A proline, its rigid ring set in a loop between a tyrosine and a threonine, is the most distinctive residue of this site on a guanylate cyclase domain-containing protein from Phyllobacterium. The binder was a nanobody (VHH).

Target sequence: MMHFENQPSRSGLMNPRIYPINSEKSDATHARLVFAAVLFADIKGFTRFCQSVDPCVAFHTLSTFHQRMAKVVAEYSTTVTTNAGDEVMAAWCGTPSTVSSTALRCGFAMLESIDAWNHEDVSFRPGLNIGVGLHAGPVILGRIPSLRESRMSVFGDTVNTASRLEHMTRIYPTGLIASDELVRVVCKHSPSETGINRLHSAITTTIRDRTGLLSIRIAI

Starting nanobody: EVQLVESGGRLVRTGGSLRLSCAASGSTQSINGVGWFRQAPGKEREVVALIAWNEDNTWHADFVKGRFTISRDNAKNTVYLQMNSLKPEDTAVYYCAALSGNWTKVYWGQGTQVTVSS

In silico complex, binder last:
Amino acid sequence: MMHFENQPSRSGLMNPRIYPINSEKSDATHARLVFAAVLFADIKGFTRFCQSVDPCVAFHTLSTFHQRMAKVVAEYSTTVTTNAGDEVMAAWCGTPSTVSSTALRCGFAMLESIDAWNHEDVSFRPGLNIGVGLHAGPVILGRIPSLRESRMSVFGDTVNTASRLEHMTRIYPTGLIASDELVRVVCKHSPSETGINRLHSAITTTIRDRTGLLSIRIAI
Amino acid sequence: EVQLVESGGRLVRTGGSLRLSCAASGSTQSINGVGWFRQAPGKEREVVALIAWNEDNTWHADFVKGRFTISRDNAKNTVYLQMNSLKPEDTAVYYCAALSGNWTKVYWGQGTQVTVSS
Repeated sequence: MMHFENQPSRSGLMNPRIYPINSEKSDATHARLVFAAVLFADIKGFTRFCQSVDPCVAFHTLSTFHQRMAKVVAEYSTTVTTNAGDEVMAAWCGTPSTVSSTALRCGFAMLESIDAWNHEDVSFRPGLNIGVGLHAGPVILGRIPSLRESRMSVFGDTVNTASRLEHMTRIYPTGLIASDELVRVVCKHSPSETGINRLHSAITTTIRDRTGLLSIRIAI
Repeated sequence: EVQLVESGGRLVRTGGSLRLSCAASGSTQSINGVGWFRQAPGKEREVVALIAWNEDNTWHADFVKGRFTISRDNAKNTVYLQMNSLKPEDTAVYYCAALSGNWTKVYWGQGTQVTVSS
């Protein structure tokens, strides 16, 4: 099955601070407030890797990364997928328990795919690493018009928080961080879900560029 | 593929200090990070501290901050837990665990007993 809409849309990843667009004024973007699980995945240390290899090798590595991540996400029926540089964003909009479980499975599947790739290509020493961040909550789902195309995108604090959790995999030595909110939703409805036994007790912390405390779980 | 051997656990008095060691062998190039965990009788195992294998990132649980320090000696493939200002509630079996294969695999050590007496 061929997907013509798998290309990343840079217009879909706009300033995380957005104005209210659906509750106070009507607009033509069809923006709606929905529940979503949001996943970010990124290659750790990719800039340093690129500095250490031929540019053609760096490009091939990046292309293969996106091919592998596209294969993984294709199995999980995302609402939105966006690729930018060495980053993948995926979102599932819908029933909280269903989308949160799906996102969690997808996140661990991404880690497995990279591990498999590292075994297939023994020239990767010590191998490529990714970080995965997962959060669930309300998002604004809508279209942002552009000169050439219009794509569905997700916006809001939930999206920014998932991105920051992914970045925190560089602070906390782990491959995957999920918010406690996401894990609690999964545990409540699907306690046997893949990877739940890897997500230990909640840790309360601050997140860069966000006020307040957030409870997170690191995968171990 | 990865074997871990903890050492250094023993009986110490409240306020004392102790250093635990976790020596890694086998396929150590695949290690992403190492953690120290502990399990007290009747309690769930809990994470104490984490360290990246190839980066300078560390993390410590709030209940040990300022008292415990995780560190690593790359030449010896060994991770340490320096434990200062020990309290009776620190009494537990301490385990190290290696996270490898892009965080998909976990290898546990056998554990080492730390007992803190009043």

Each round compared one edit with the baseline, the best design up to that point. All structures and outcomes came from computation, and none was measured in an experiment. Residues are numbered sequentially along each chain, without an antibody numbering scheme, and edited residues always belong to the binder.

## Round 1: V106→A

V106, in CDR3, rested against target I220. Trimmed to alanine, the design outperformed the start in silico and became the baseline.

A106 lay against target R198 instead. Binder W103 moved from target P173 and T174 toward L111 and A219, and its backbone gained a hydrogen bond to D115. The smaller side chain may have let CDR3 settle more comfortably.

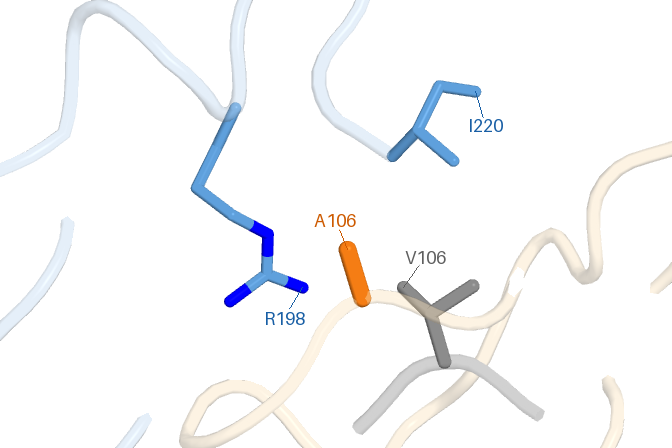
V106→A beside target R198 and I220, with the old side chain gray, the new one orange and target residues blue. Here and below, any dashes link polar atoms that lie close in one sampled model; the text follows the consensus of the predictions, so the two can differ.

## Round 2: W103→Y

W103, in CDR3, touched target L111, G175, A219 and I220, with backbone hydrogen bonds to D115 and R198. Tyrosine was predicted to bind worse, so tryptophan stayed.

The pose shifted. Y103 hydrogen-bonded to target K44, lay against N129, P173, T174 and G175, and kept the backbone bond to R198. Binder L99 lost target P173, and binder A106 lost target R198. On this baseline, the rearrangement apparently cost more than it returned.

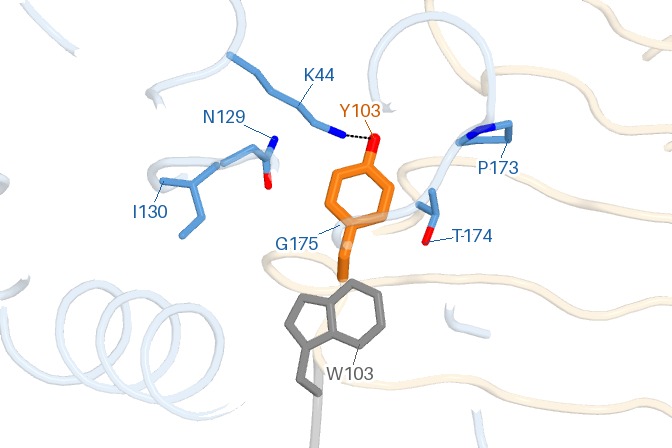
W103→Y, with the old binder laid onto the new pose, near target K44, N129 and P173 to G175.

## Round 3: L50→F

L50, in CDR2, nestled against target Y172, P173 and I218. Phenylalanine underperformed in silico by a wide margin and was dropped.

No reliable pose emerged, so its contacts could not be read. A rigid aromatic ring may be too bulky for the space that leucine filled.

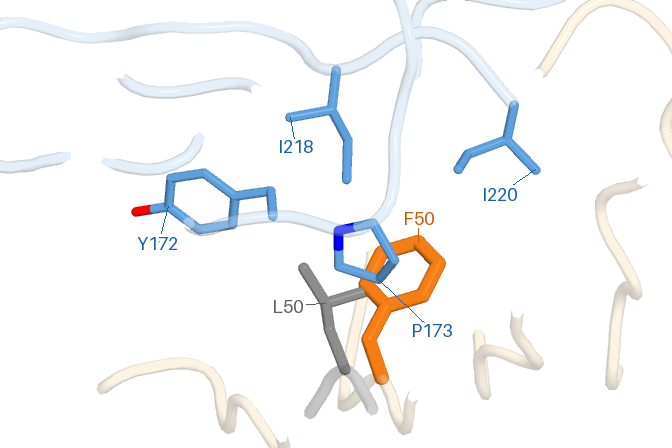
L50→F with target Y172, P173, I218 and I220.

## Round 4: N57→D

N57, also in CDR2, hydrogen-bonded to the backbone of target R170. The edit to aspartate was expected to hurt greatly, and the baseline stood.

This variant could not be placed on the target with confidence. Asparagine can donate a hydrogen bond to a backbone carbonyl, whereas aspartate has a similar shape but no donor and a negative charge, a plausible reason for the loss.

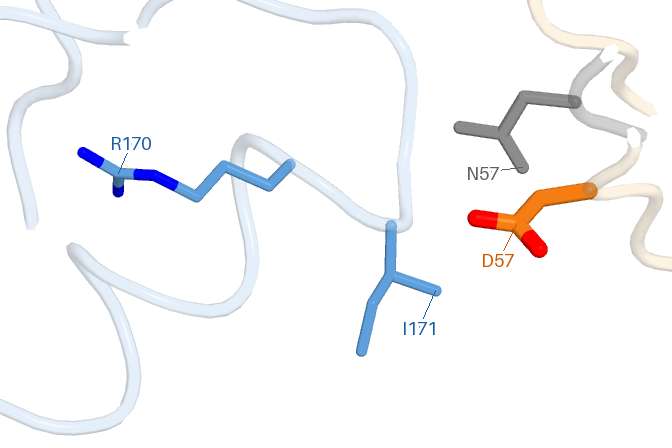
N57→D with target R170 and I171.

## Round 5: K105→D

K105, in CDR3, made a backbone hydrogen bond to target R198. With its charge reversed, the design was predicted to bind worse and was set aside.

D105 only grazed R198, and binder N57 lost its bond to the backbone of target R170. Lysine had paired with target D115 in the starting design, so an acid here may have been repelled by that neighbor, disturbing the loop.

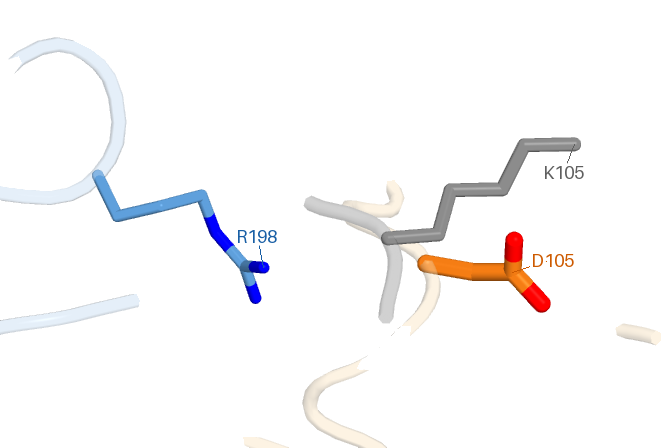
K105→D with target R198.

## Round 6: G33→T

G33, in CDR1, had no lasting contact with the target. Threonine was predicted to bind far better and joined A106 in the baseline.

T33 pressed against target P173 and hydrogen-bonded to its backbone. The pose shifted, and binder N102 gained contact with target I114 and hydrogen bonds to the backbones of L111 and I130, although some packing was lost, including binder L50 against target I218. Threonine probably suited the proline by offering a methyl group for its ring and a hydroxyl for its carbonyl.

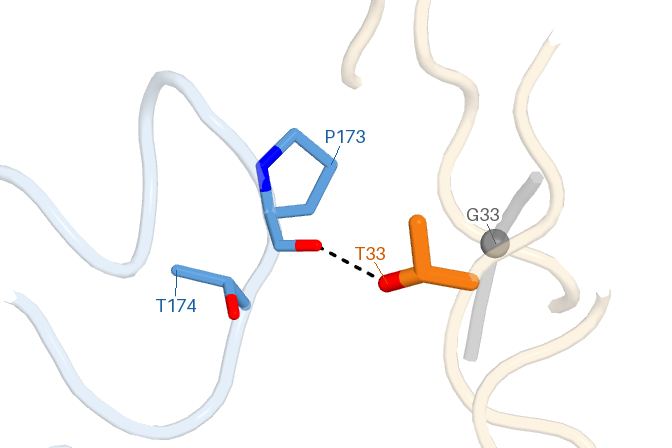
G33→T with target P173 and T174.

## Round 7: I51→L

I51, in CDR2, only brushed target P173. Leucine performed about the same in silico, and isoleucine was retained.

L51 made equally faint contact with P173. Exchanging similar hydrophobic side chains at such a marginal position probably changed little that the target could sense.

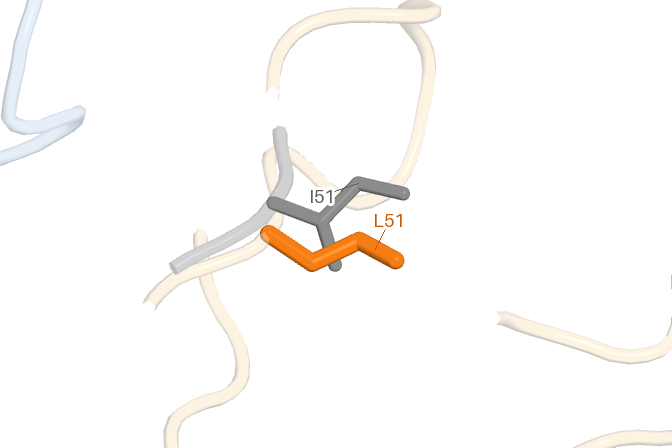
I51→L, with no target residue close enough to be drawn.

## Round 8: N102→I

N102, in CDR3, hydrogen-bonded to the backbones of target L111 and I130 and touched L111, I114 and D115. Isoleucine was expected to hurt severely and was not kept.

I102 spread across target L111, I114, D115, N129 and I130, with a backbone hydrogen bond to D115. The asparagine's bonds disappeared, as did the hydrogen bond from binder N32 to target N129 and the salt bridge from binder K105 to target D115. Despite the broader packing, a hydrophobic side chain may have covered polar groups without satisfying them.

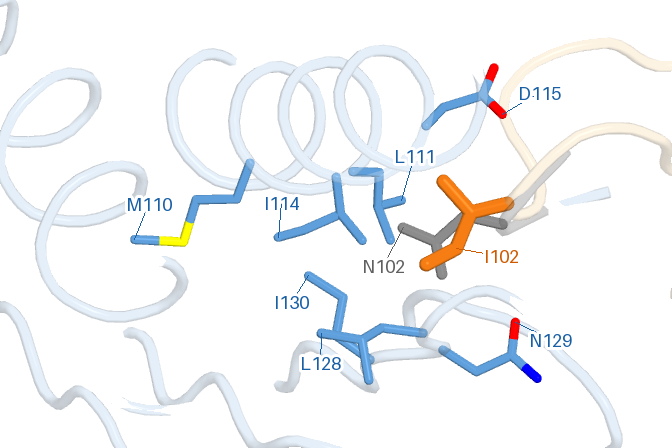
N102→I among target L111, I114, D115, N129 and I130.

## Round 9: N102→S

The same asparagine, bonded to the target backbone at L111 and I130, was next shortened to serine. Predicted binding was essentially unchanged, and N102 remained.

S102 touched target D115 and hydrogen-bonded to N118, while binder N32 lost its bond to target N129. The asparagine's particular bonds thus seemed replaceable when a polar side chain found another partner.

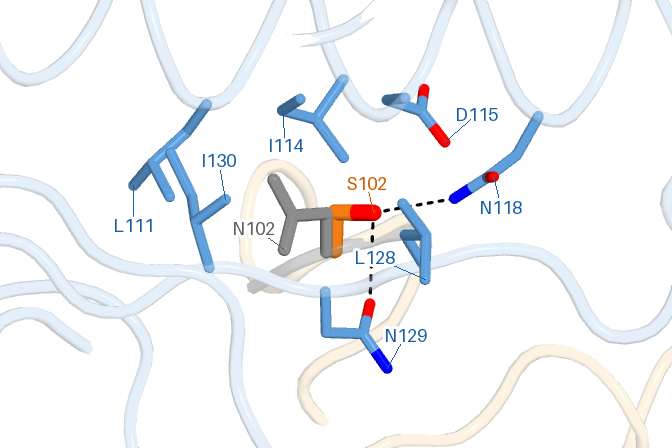
N102→S among target L111, D115, N118 and I130.

## Round 10: Q29→F

Q29, in CDR1, made no persistent contact with the target. The phenylalanine variant underperformed in silico and was discarded.

F29 found no steady partner either, and elsewhere binder E44 gained a hydrogen bond to target S201. The contacts did not explain the decline.

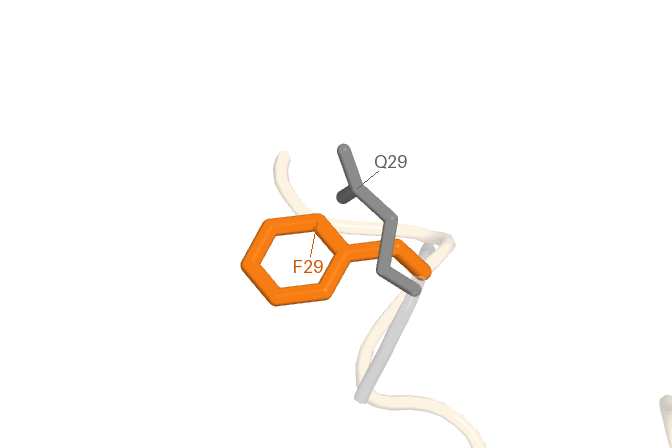
Q29→F, with no target residue near enough to be drawn.

## Round 11: W103→Y

In the baseline carrying T33, W103 lay against target K44, N129, T174 and G175, its backbone bonded to R198. Tyrosine outperformed it in silico and was carried forward.

Y103 preserved those contacts and added a hydrogen bond to K44, presumably through its hydroxyl, while binder L99 gained contact with target T174. The same edit had been expected to hurt in round 2, and the two baselines differed only at position 33. T33 had probably already brought the ring to where tyrosine could reach K44 without a shift in pose. An edit's value can depend on the design that receives it.

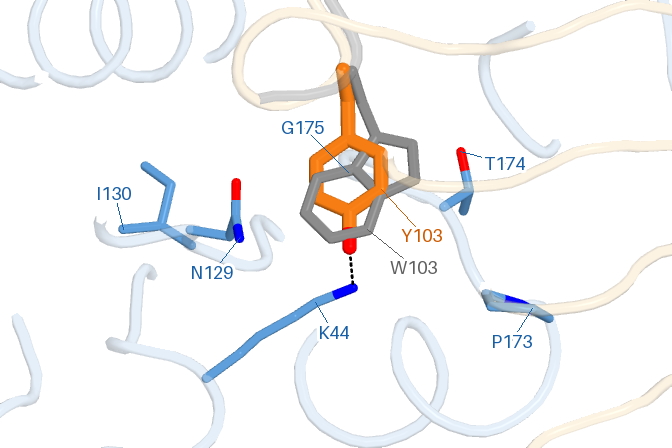
W103→Y with target K44, N129, T174 and G175.

## Round 12: N102→M

N102 still bonded to the backbones of target L111 and I130 and touched I114 and D115. With methionine there, the design was predicted to bind far worse, so asparagine stayed.

M102 made the same contacts as isoleucine had. Binder N32 again lost target N129, binder L99 lost target T174, and binder Y103 no longer packed against target K44. Since a flexible chain fared as poorly as a branched one, hydrophobic character seemed a likelier cause than branching.

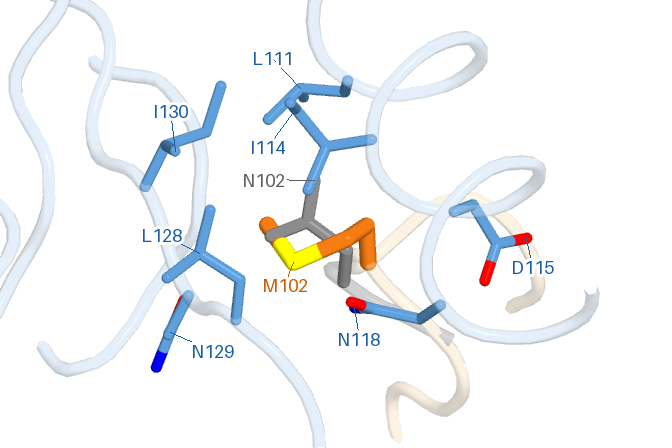
N102→M among target L111, I114, D115, N129 and I130.

## Round 13: T33→Y

T33 sat against target P173 and hydrogen-bonded to its backbone. Enlarging it to tyrosine was expected to hurt badly, and the edit was rejected.

The modelling gave no dependable arrangement of the complex. Tyrosine also carries a hydroxyl, but at the far end of a large ring that probably could not fit so close to the proline.

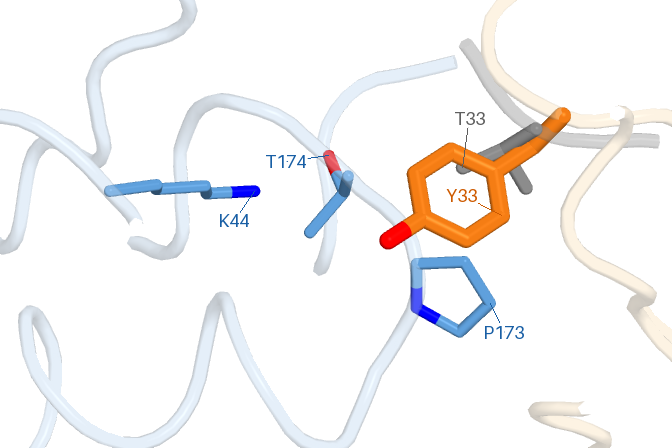
T33→Y with target K44, P173 and T174.

## Round 14: T33→V

T33, with its packing and hydrogen bond at target P173, was then exchanged for valine. This variant underperformed in silico, leaving threonine in place.

V33 still touched P173 but made no hydrogen bond. Valine has nearly the shape of threonine, with a methyl in place of the hydroxyl, so the comparison suggested that the bond itself contributed.

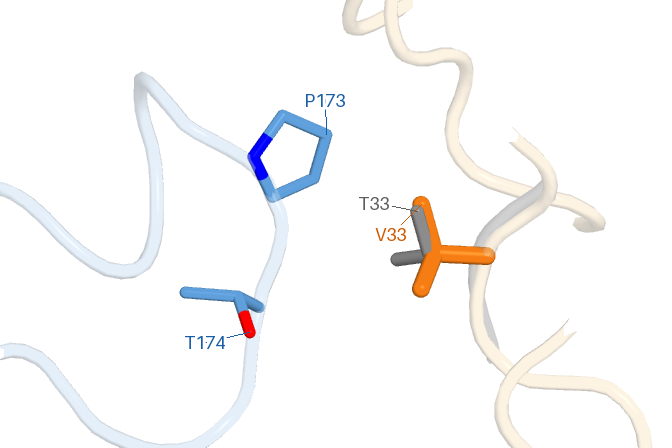
T33→V with target P173 and T174.

## Round 15: L50→P

L50 now leaned on target Y172 and P173. Proline was predicted to bind much worse and was not adopted.

P50 kept P173 but lost Y172, and it may also have distorted the binder's backbone. Together with the phenylalanine result, this pointed to a position sensitive to both size and shape.

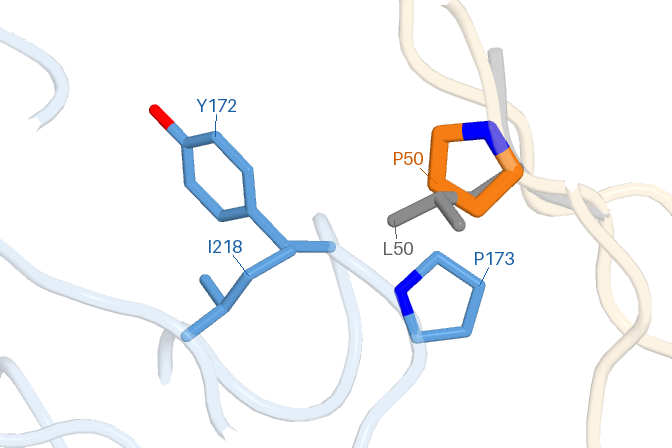
L50→P with target Y172, P173 and I218.

## Round 16: N102→H

Histidine replaced N102, which had touched target I114 and D115 and bonded to the backbones of L111 and I130. The two designs were about level in silico, and the baseline was kept.

H102 hydrogen-bonded to target D115 and rested against D115 and N118. Binder N32 lost its bond to target N129, as it had with every replacement here, so that loss alone could not explain the poor showing of isoleucine and methionine. Like serine, histidine probably compensated with a side-chain hydrogen bond of its own.

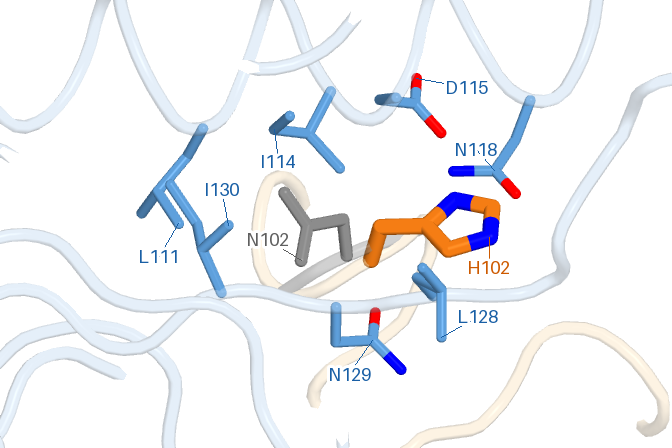
N102→H among target L111, D115, N118 and I130.

## The best design and what the target favored

The highest-ranked variant carried G33→T, W103→Y and V106→A. It was predicted to bind far better than the start, with a confidently modelled interface.

Final nanobody: EVQLVESGGRLVRTGGSLRLSCAASGSTQSINTVGWFRQAPGKEREVVALIAWNEDNTWHADFVKGRFTISRDNAKNTVYLQMNSLKPEDTAVYYCAALSGNYTKAYWGQGTQVTVSS

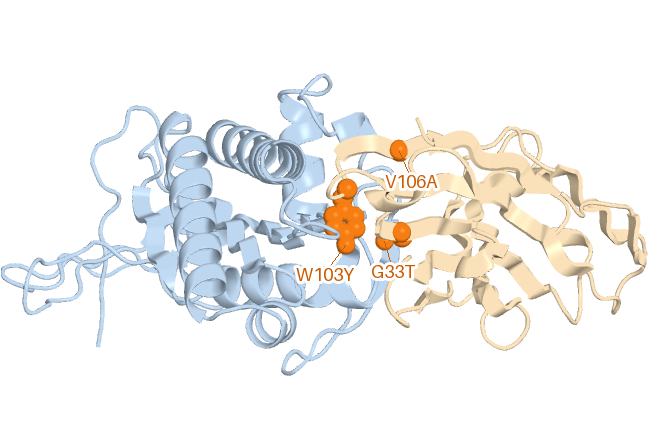
The whole final complex, with the target pale blue, the binder pale orange and the side chains that differ from the start as orange spheres.

The predictions favored a close fit around target P173. On the binder, that meant threonine at 33 for packing and a hydrogen bond to the target backbone, leucine at 50 against target Y172 and P173, and asparagine at 57 for the backbone of target R170. Binder W59 covered target Y172 and I203, and binder F37, L99 and W108 surrounded target I220, although those binder positions were never varied.

In CDR3, the predictions favored a polar, hydrogen-bonding side chain at 102, tyrosine at 103 for target K44 provided T33 was present, lysine at 105 opposite target D115, and alanine over valine at 106. They disfavored aromatic bulk at 33 or 50, glycine or valine at 33, proline at 50, aspartate at 57 or 105, hydrophobic side chains at 102 and, for no evident reason, phenylalanine at 29.